A tryptophan sits immediately before the first catalytic cysteine of bacterial thioredoxin, the target here, and is the most distinctive residue of the site. The binder is a nanobody, numbered sequentially along its chain rather than by an antibody scheme. Every structure and outcome below is computed, and none comes from an experiment.

Target sequence: MKIVNSTEFKNEIESGIVLVDFFATWCGPCKMLAPVLEGLSSEMEGKAKIIKVDIDQSPDLADQFQISSVPTMIVFKDGQKADMLVGFLPKERIQESILKLI

Starting nanobody, for which no reliable pose is predicted: EVQLVESGGGLVQAGESLRLSCAASGSISSFNRVGWYRQPPGKQREGVAAIFIKGSTGYAESVKGRFAISKANAKNTVYLQMNSLRPEDTAVYYCKVTRSGNSYWGQGTQVTVSS

Modelled complex:
């Protein structure tokens, strides 16, 4: 899964369904979520894209979306925020948020 | 412009406690996130603890239960209480704040924990 910065972000989310995982490298629940999202990314190939934003490397993105805890996932459809998922969640719950937008 | 000055570092024995302070030149209630980071000898800087904009806190797993971050808005100061210190906590500790998409760092304070 790709970690994107502020200069890449707009292009990465502008079309299709994109789930963005806002994380920090020091965050334990974020580390637990990573393999869940890796598996989901494989299953959703061609249907949705999963990318990551490091809140320490891209504080402007974290501020723009008012990230108040990590992990926080935001699902975009064609550049528009469609859902927000806070904290660790099992794959099925995250997948449900993506599938309702297809 | 934001200026940050850390203090309270020093040499301590394993198992002891230490409290770091970070004095900010502006109102700390206006920052989107405040936090502590550390750089162990010969390693990359790593996150330790943060207070997010809505007041929730986050901790690195290696310090959870031993360290506590707090702030005193009236004093424009961020604190890190470090209990049950271990030699692996030895590092330069940095205060960081974010506001309007920018990060501001202090110059750091050395913490050395001997066994």
């Amino acid at each position: 899964m790709k970690i994107v910065n502020s200069t890449e972000f707009k292009n990465e989310i502008e079309s299709g369904i994109v789930l963005v995982d806002f994380f920090a490298t020091w965050c334990g629940p974020c580390k637990m979520l990573a393999p869940v999202l890796e598996g989901l990314s494989s299953e959703m190939e061609g249907k949705a894209k999963i990318i990551k934003v490091d809140i320490d490397q891209s504080p402007d993105l974290a501020d723009q979306f008012q990230i108040s805890s990590v992990p926080t996932m935001i699902v975009f459809k064609d550049g528009q925020k469609a859902d927000m998922l806070v904290g660790f969640l099992p794959k099925e719950r995250i997948q449900e948020s993506i599938l309702k937008l297809i | 412009e934001v200026q940050l000055v850390e203090s309270g570092g020093g040499l301590v024995q394993a198992g002891e406690s230490l409290r770091l302070s970070c004095a900010a030149s502006g109102s700390i209630s206006s920052f989107n996130r405040v936090g502590w980071y550390r750089q162990p000898p010969g390693k990359q800087r790593e996150g330790v603890a943060a207070i997010f904009i809505k007041g929730s806190t986050g901790y690195a797993e290696s310090v959870k239960g031993r360290f506590a971050i707090s702030k005193a808005n009236a004093k424009n100061t961020v604190y890190l209480q470090m209990n049950s210190l271990r030699p692996e906590d030895t590092a330069v500790y940095y205060c960081k704040v974010t506001r309007s998409g920018n990060s501001y760092w202090g110059q750091g304070t050395q913490v050395t924990v001997s066994s």

The first design changes asparagine 32 to serine in CDR1 and ranks better than the start. The nanobody now takes a defined position, with its Ser32 hydrogen bonding to the target's Asp63. The shorter side chain probably fits more easily beside this helical aspartate. This design becomes the incumbent, the best so far, on which replacements are made and judged.

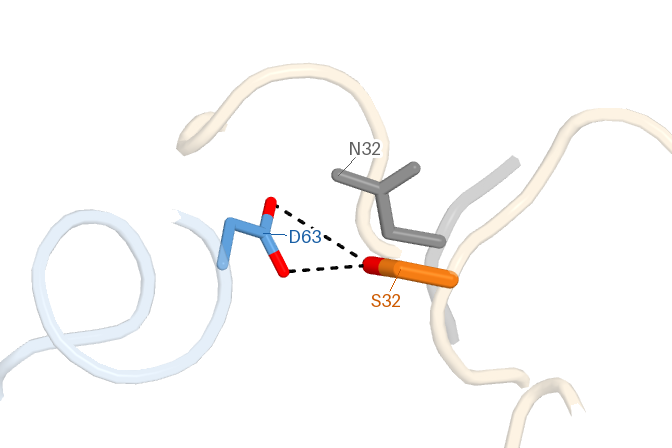
Asparagine 32 to serine near target Asp63, with the old side chain gray, the new one orange and the target blue. In every panel, a dashed line is a polar contact in that particular model; the description keeps to bonds found in a majority of the models.

Changing serine 56 to glycine in CDR2 is predicted to be neutral, so serine stays. A hydrogen bond to the backbone of target Ser68 is lost, while the binder's Ile53 settles against that residue. Either the bond matters little or the new packing offsets it.

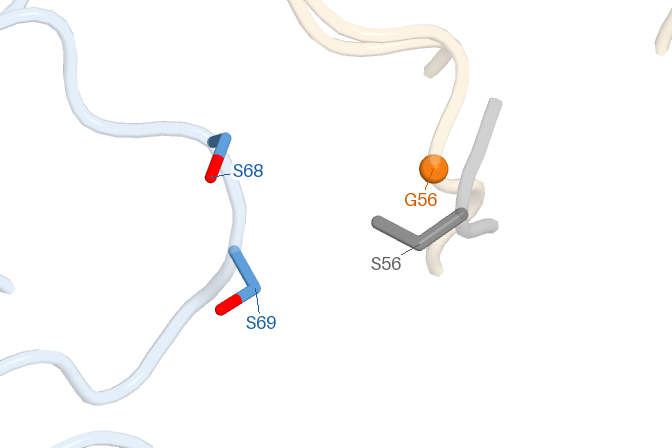
Serine 56 to glycine, with target Ser68 and Ser69.

Lysine 54 to asparagine, also in CDR2, ranks far worse. The lysine rests against target Ser68, whereas the variant cannot be placed with confidence. Asparagine may lack the reach, or the positive charge, that suits this acidic site.

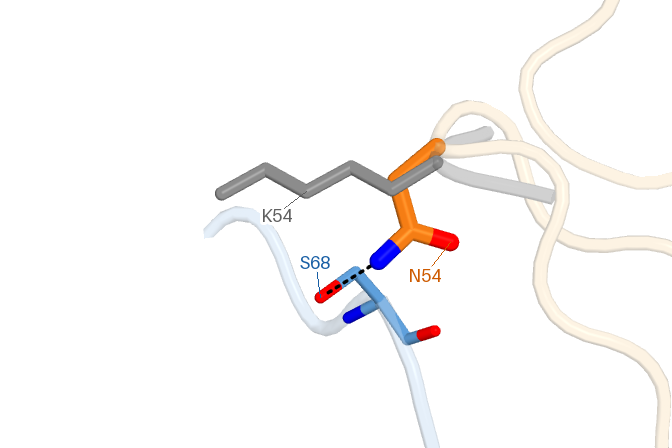
Lysine 54 to asparagine, beside target Ser68.

In CDR3, glycine 101 to serine is predicted to be strongly deleterious. The glycine backbone hydrogen bonds to target Asp63, and with serine the pose becomes uncertain. Even a small side chain may crowd this approach or alter the loop's shape.

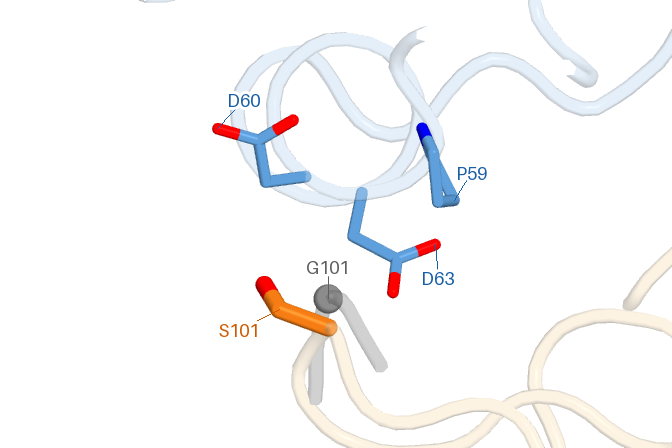
Glycine 101 to serine, with target Pro59, Asp60 and Asp63.

The design with arginine 33 to serine in CDR1 ranks far below the incumbent. Arginine forms a salt bridge with target Asp56, lies against target Ile55 and hydrogen bonds to its backbone. Serine, short and uncharged, is unlikely to supply these contacts, and no dependable pose remains.

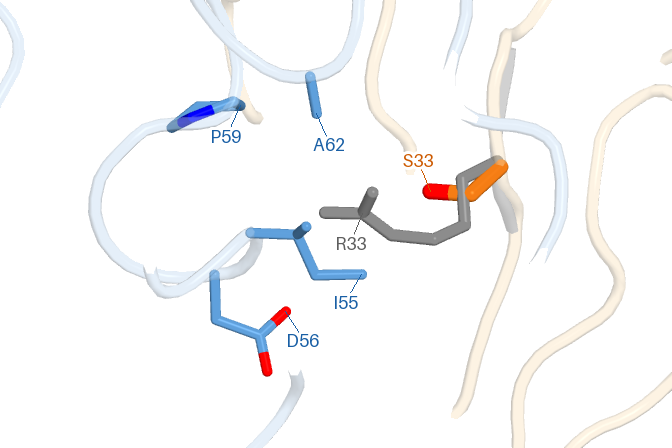
Arginine 33 to serine, laid onto the earlier pose, with target Ile55, Asp56, Pro59 and Ala62.

Phenylalanine 52 to methionine in CDR2 ranks far worse. The ring lies across the target's Ile55, Ser68, Ser69 and Val70, and without it the complex is poorly defined. Methionine is also hydrophobic, which suggests that the flat, rigid shape matters.

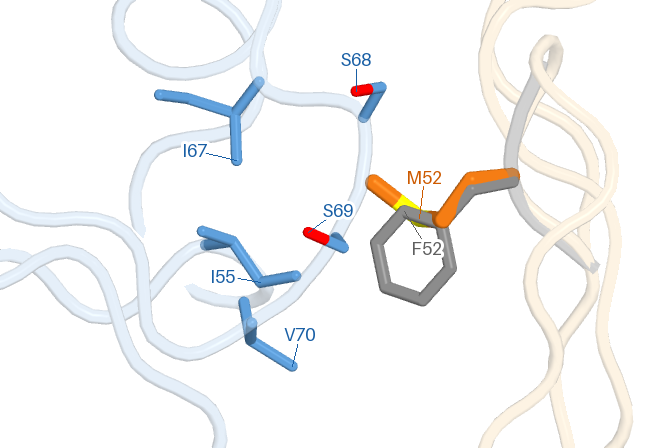
Phenylalanine 52 to methionine, laid onto the earlier pose, with target Ile55 and Ile67 through Val70.

The replacement of arginine 33 to glutamate is predicted to be highly deleterious. It puts a negative charge where arginine pairs with target Asp56, and the nanobody loses its defined position. Repulsion is plausible, but since serine also fares badly, losing arginine's contacts may be explanation enough.

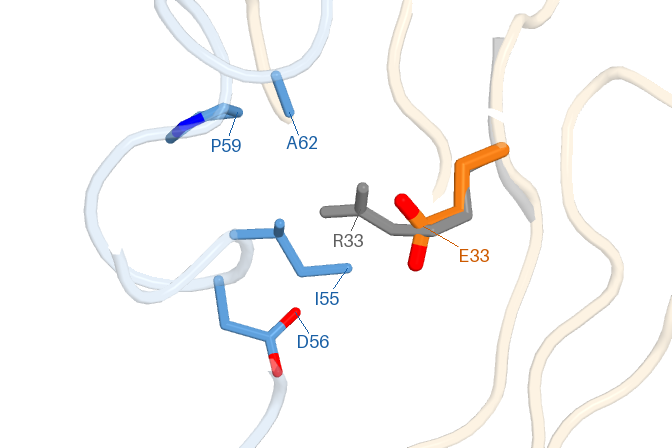
Arginine 33 to glutamate, laid onto the earlier pose, with target Ile55, Asp56, Pro59 and Ala62.

With phenylalanine 52 to tyrosine, the design ranks far worse. The ring is retained, yet its packing against target Ile55 and Ser68 through Val70 gives way to an uncertain pose. The patch may have no room for a hydroxyl, or no partner for one once buried.

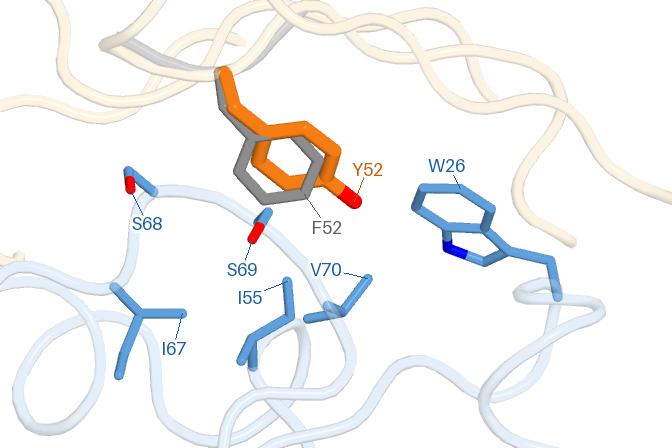
Phenylalanine 52 to tyrosine, laid onto the earlier pose, with target Trp26, Ile55 and Ile67 through Val70.

Lysine 54 to arginine ranks about level with the incumbent and is not carried forward. Arginine keeps the packing against target Ser68 and adds a hydrogen bond to it, and binder Ile53 also closes in, all without clear gain. Taken with the asparagine result, this suggests that either long, positive side chain serves.

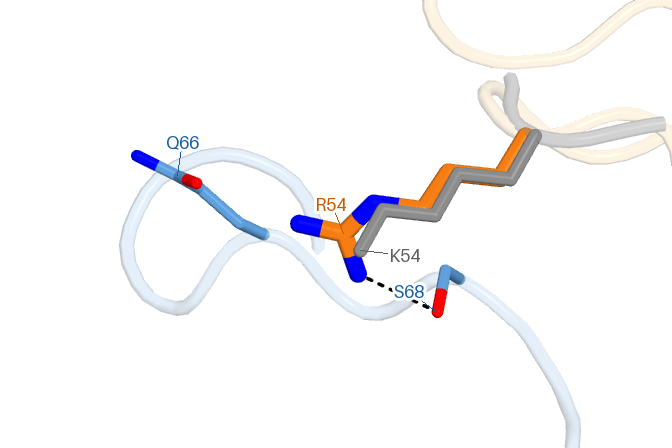
Lysine 54 to arginine, with target Gln66 and Ser68.

Changing lysine 96 to tyrosine in CDR3 is predicted to be deleterious. The lysine gives target Asp56 a second salt bridge, alongside that of binder Arg33. A neutral, bulky ring cannot replace that pairing, which may be why the pose becomes unreliable.

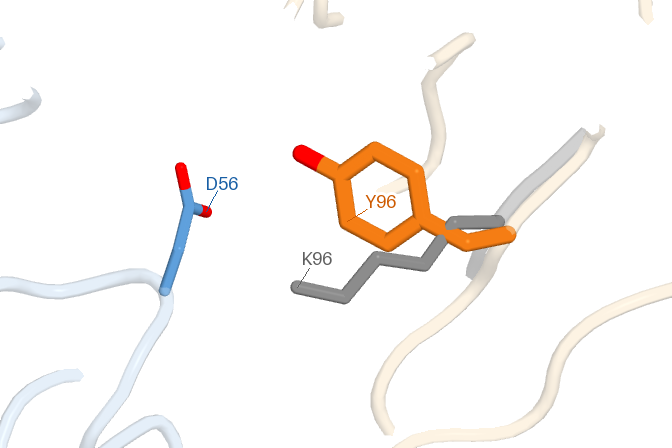
Lysine 96 to tyrosine, beside target Asp56.

Serine 56 to proline ranks far worse. The hydrogen bond to the backbone of target Ser68 goes, and so does confidence in the pose. Because glycine gives up the same bond harmlessly, the likelier cause is proline's ring constraining or crowding CDR2.

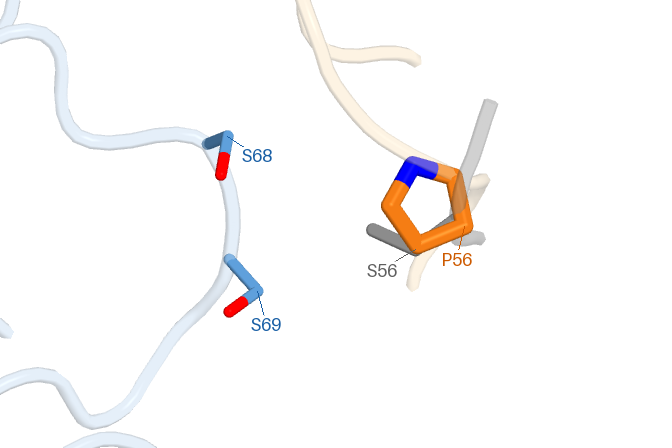
Serine 56 to proline, with target Ser68 and Ser69.

At the end of CDR2, tyrosine 59 to phenylalanine ranks worse. Tyrosine only grazes target Trp26, and phenylalanine makes similarly faint contact with target Trp26 and Gly28. These contacts do not explain the loss.

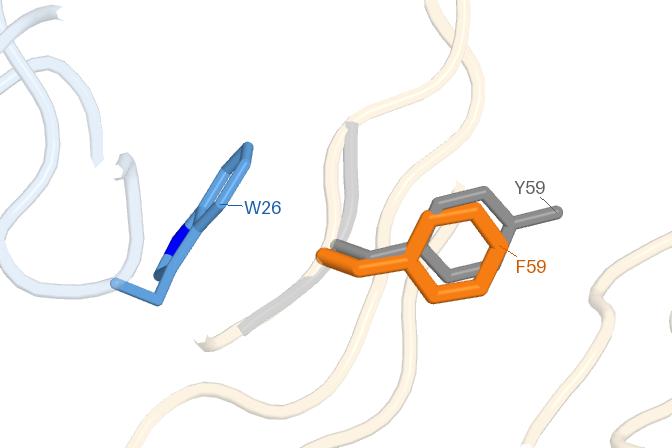
Tyrosine 59 to phenylalanine, near target Trp26.

Isoleucine 53 to arginine in CDR2 is predicted to be beneficial. Where isoleucine hardly reaches target Ser68, arginine lies against it and forms a salt bridge with target Asp63. Elsewhere, binder Gly101 gains a hydrogen bond from backbone to backbone with target Asp60. Any of these could contribute, and Arg53 joins Ser32 in the new incumbent.

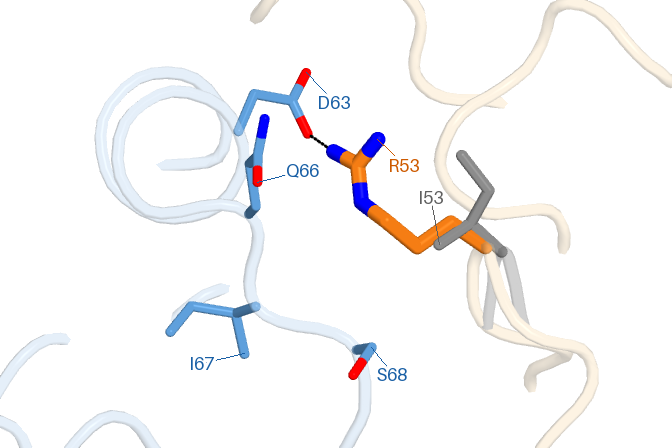
Isoleucine 53 to arginine, with target Asp63, Gln66, Ile67 and Ser68.

Taking the new arginine 53 to tyrosine leaves the ranking about the same, and arginine stays. Tyrosine loses the salt bridge with target Asp63 but still presses against target Ser68. Reaching that serine may therefore matter more here than carrying a charge.

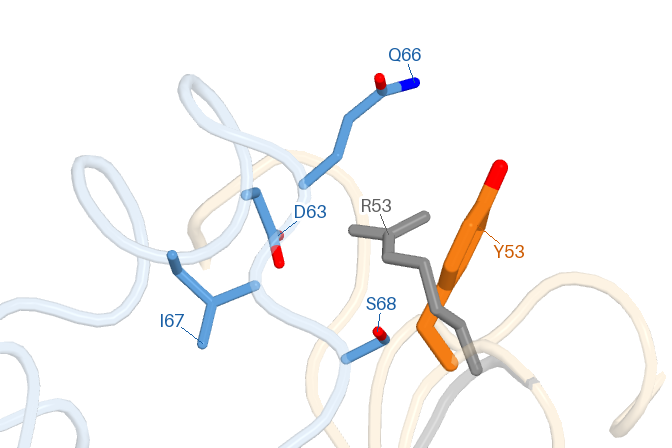
Arginine 53 to tyrosine, with target Asp63, Gln66, Ile67 and Ser68.

Tyrosine 59 to phenylalanine, now in a binder carrying Arg53, again ranks worse. Both rings merely brush target Trp26, so the interface offers no explanation. The hydroxyl might instead have a role within the nanobody.

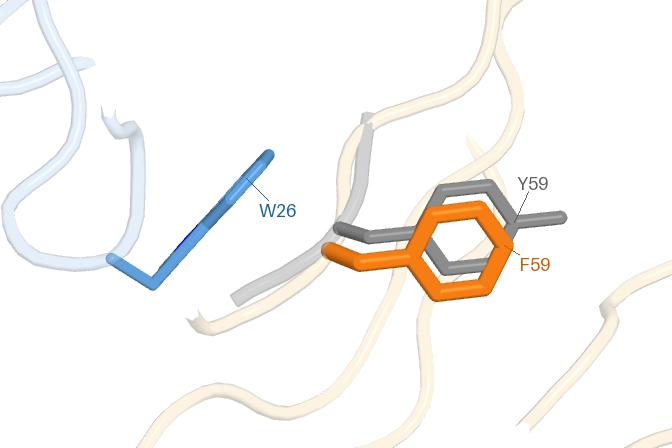
Tyrosine 59 to phenylalanine, beside target Trp26.

The prediction for serine 32 to histidine is strongly deleterious. Serine's hydrogen bond to target Asp63 is lost, and the nanobody has no settled position, just as with the original asparagine. All three residues can form hydrogen bonds, so small size seems to be what sets serine apart.

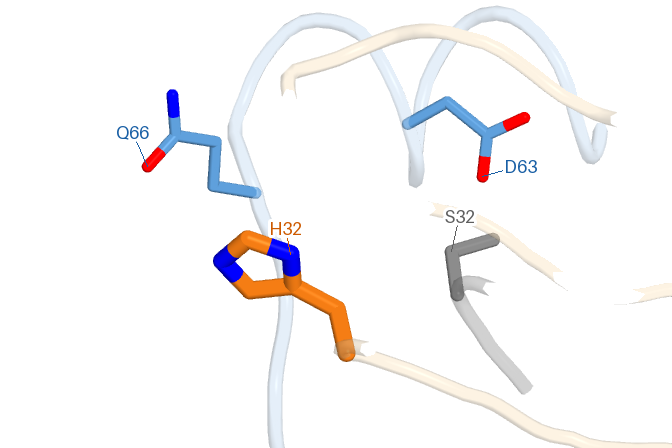
Serine 32 to histidine, with target Asp63 and Gln66.

Glycine 58 to valine in CDR2 ranks far better. Glycine scarcely meets target Trp26, whereas valine fits against the target's Trp26, Cys27 and Val70. Its branched, nonpolar side chain probably fills a gap over this hydrophobic patch. The binder's framework Tyr37 also gains packing against the tryptophan, and its Ser100 gains a backbone hydrogen bond to target Asp63. The incumbent now includes Val58.

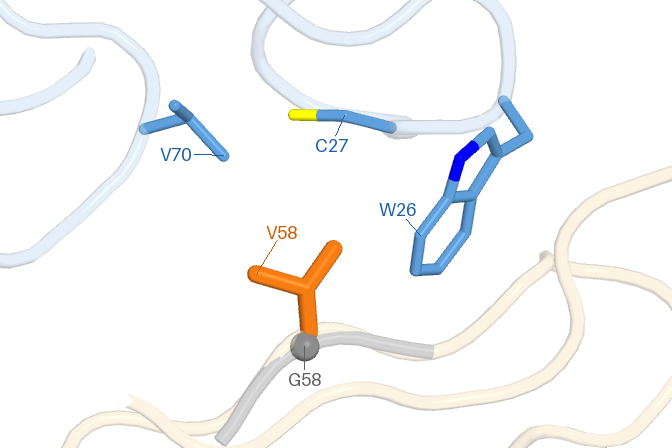
Glycine 58 to valine, with target Trp26, Cys27 and Val70.

A design with phenylalanine 52 to lysine ranks far worse. In the incumbent, the ring contacts the target's Ile55 and the whole stretch from Ile67 to Val70, while lysine yields no trustworthy pose. It probably both loses the ring's fit and brings a charge into a largely nonpolar spot.

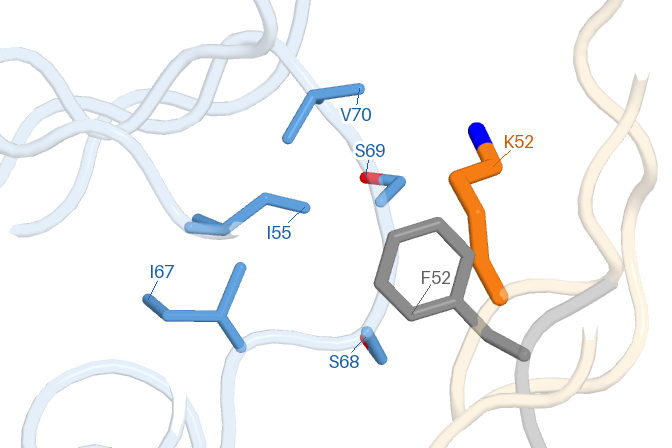
Phenylalanine 52 to lysine, laid onto the earlier pose, with target Ile55 and Ile67 through Val70.

Glycine 101 to leucine is predicted to be severely deleterious. Glycine's backbone hydrogen bonds to target Asp60 and Asp63 both disappear, leaving only a glancing contact with Asp60. As with serine, a side chain here appears to keep CDR3 from lying close to the helix.

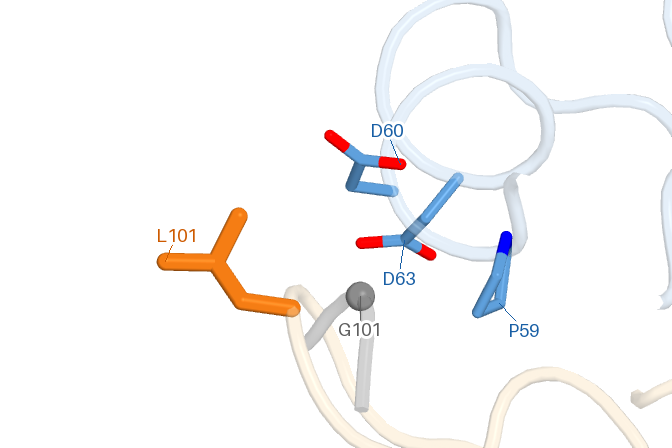
Glycine 101 to leucine, with target Pro59, Asp60 and Asp63.

The best design overall combines asparagine 32 to serine, isoleucine 53 to arginine and glycine 58 to valine. It ranks far better than the start, and its interface is predicted with confidence.

Final sequence: EVQLVESGGGLVQAGESLRLSCAASGSISSFSRVGWYRQPPGKQREGVAAIFRKGSTVYAESVKGRFAISKANAKNTVYLQMNSLRPEDTAVYYCKVTRSGNSYWGQGTQVTVSS

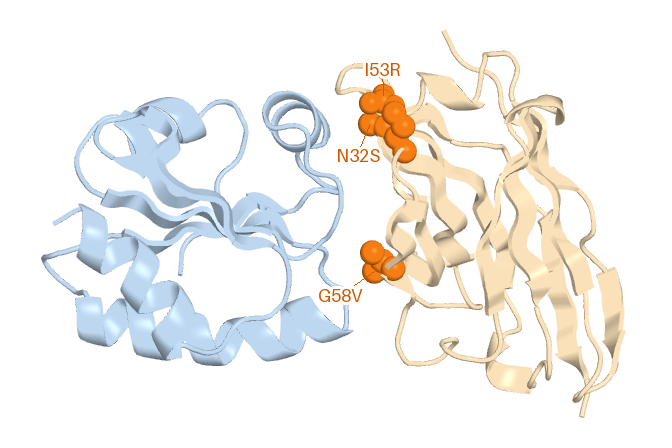
The whole final complex, with the target pale blue, the binder pale orange and the side chains that differ from the start as orange spheres.

The predictions favor a binder that covers the target's hydrophobic patch with closely fitting nonpolar side chains. Binder Val58, together with Ala50 and Tyr37, lies against target Trp26, while binder Phe52 spans target Ile55 and the loop from Ile67 to Val70. Methionine, tyrosine and lysine are all poor substitutes for that phenylalanine.

The target's aspartates favor different partners. Asp56 takes positive charges from binder Arg33 and Lys96, plus a hydrogen bond from binder Tyr37. The helix bearing Asp60 and Asp63 favors small residues, with a serine at binder position 32 and the backbone of binder Ser100 and Gly101 supplying hydrogen bonds. Beside target Ser68 there is more freedom: arginine or tyrosine serves at binder position 53, lysine or arginine at 54, and serine or glycine at 56. On the binder, the predictions argue against enlarging 32 or 101, removing the positive side chains at 33, 54 or 96, placing proline at 56, and dropping the hydroxyl of Tyr59.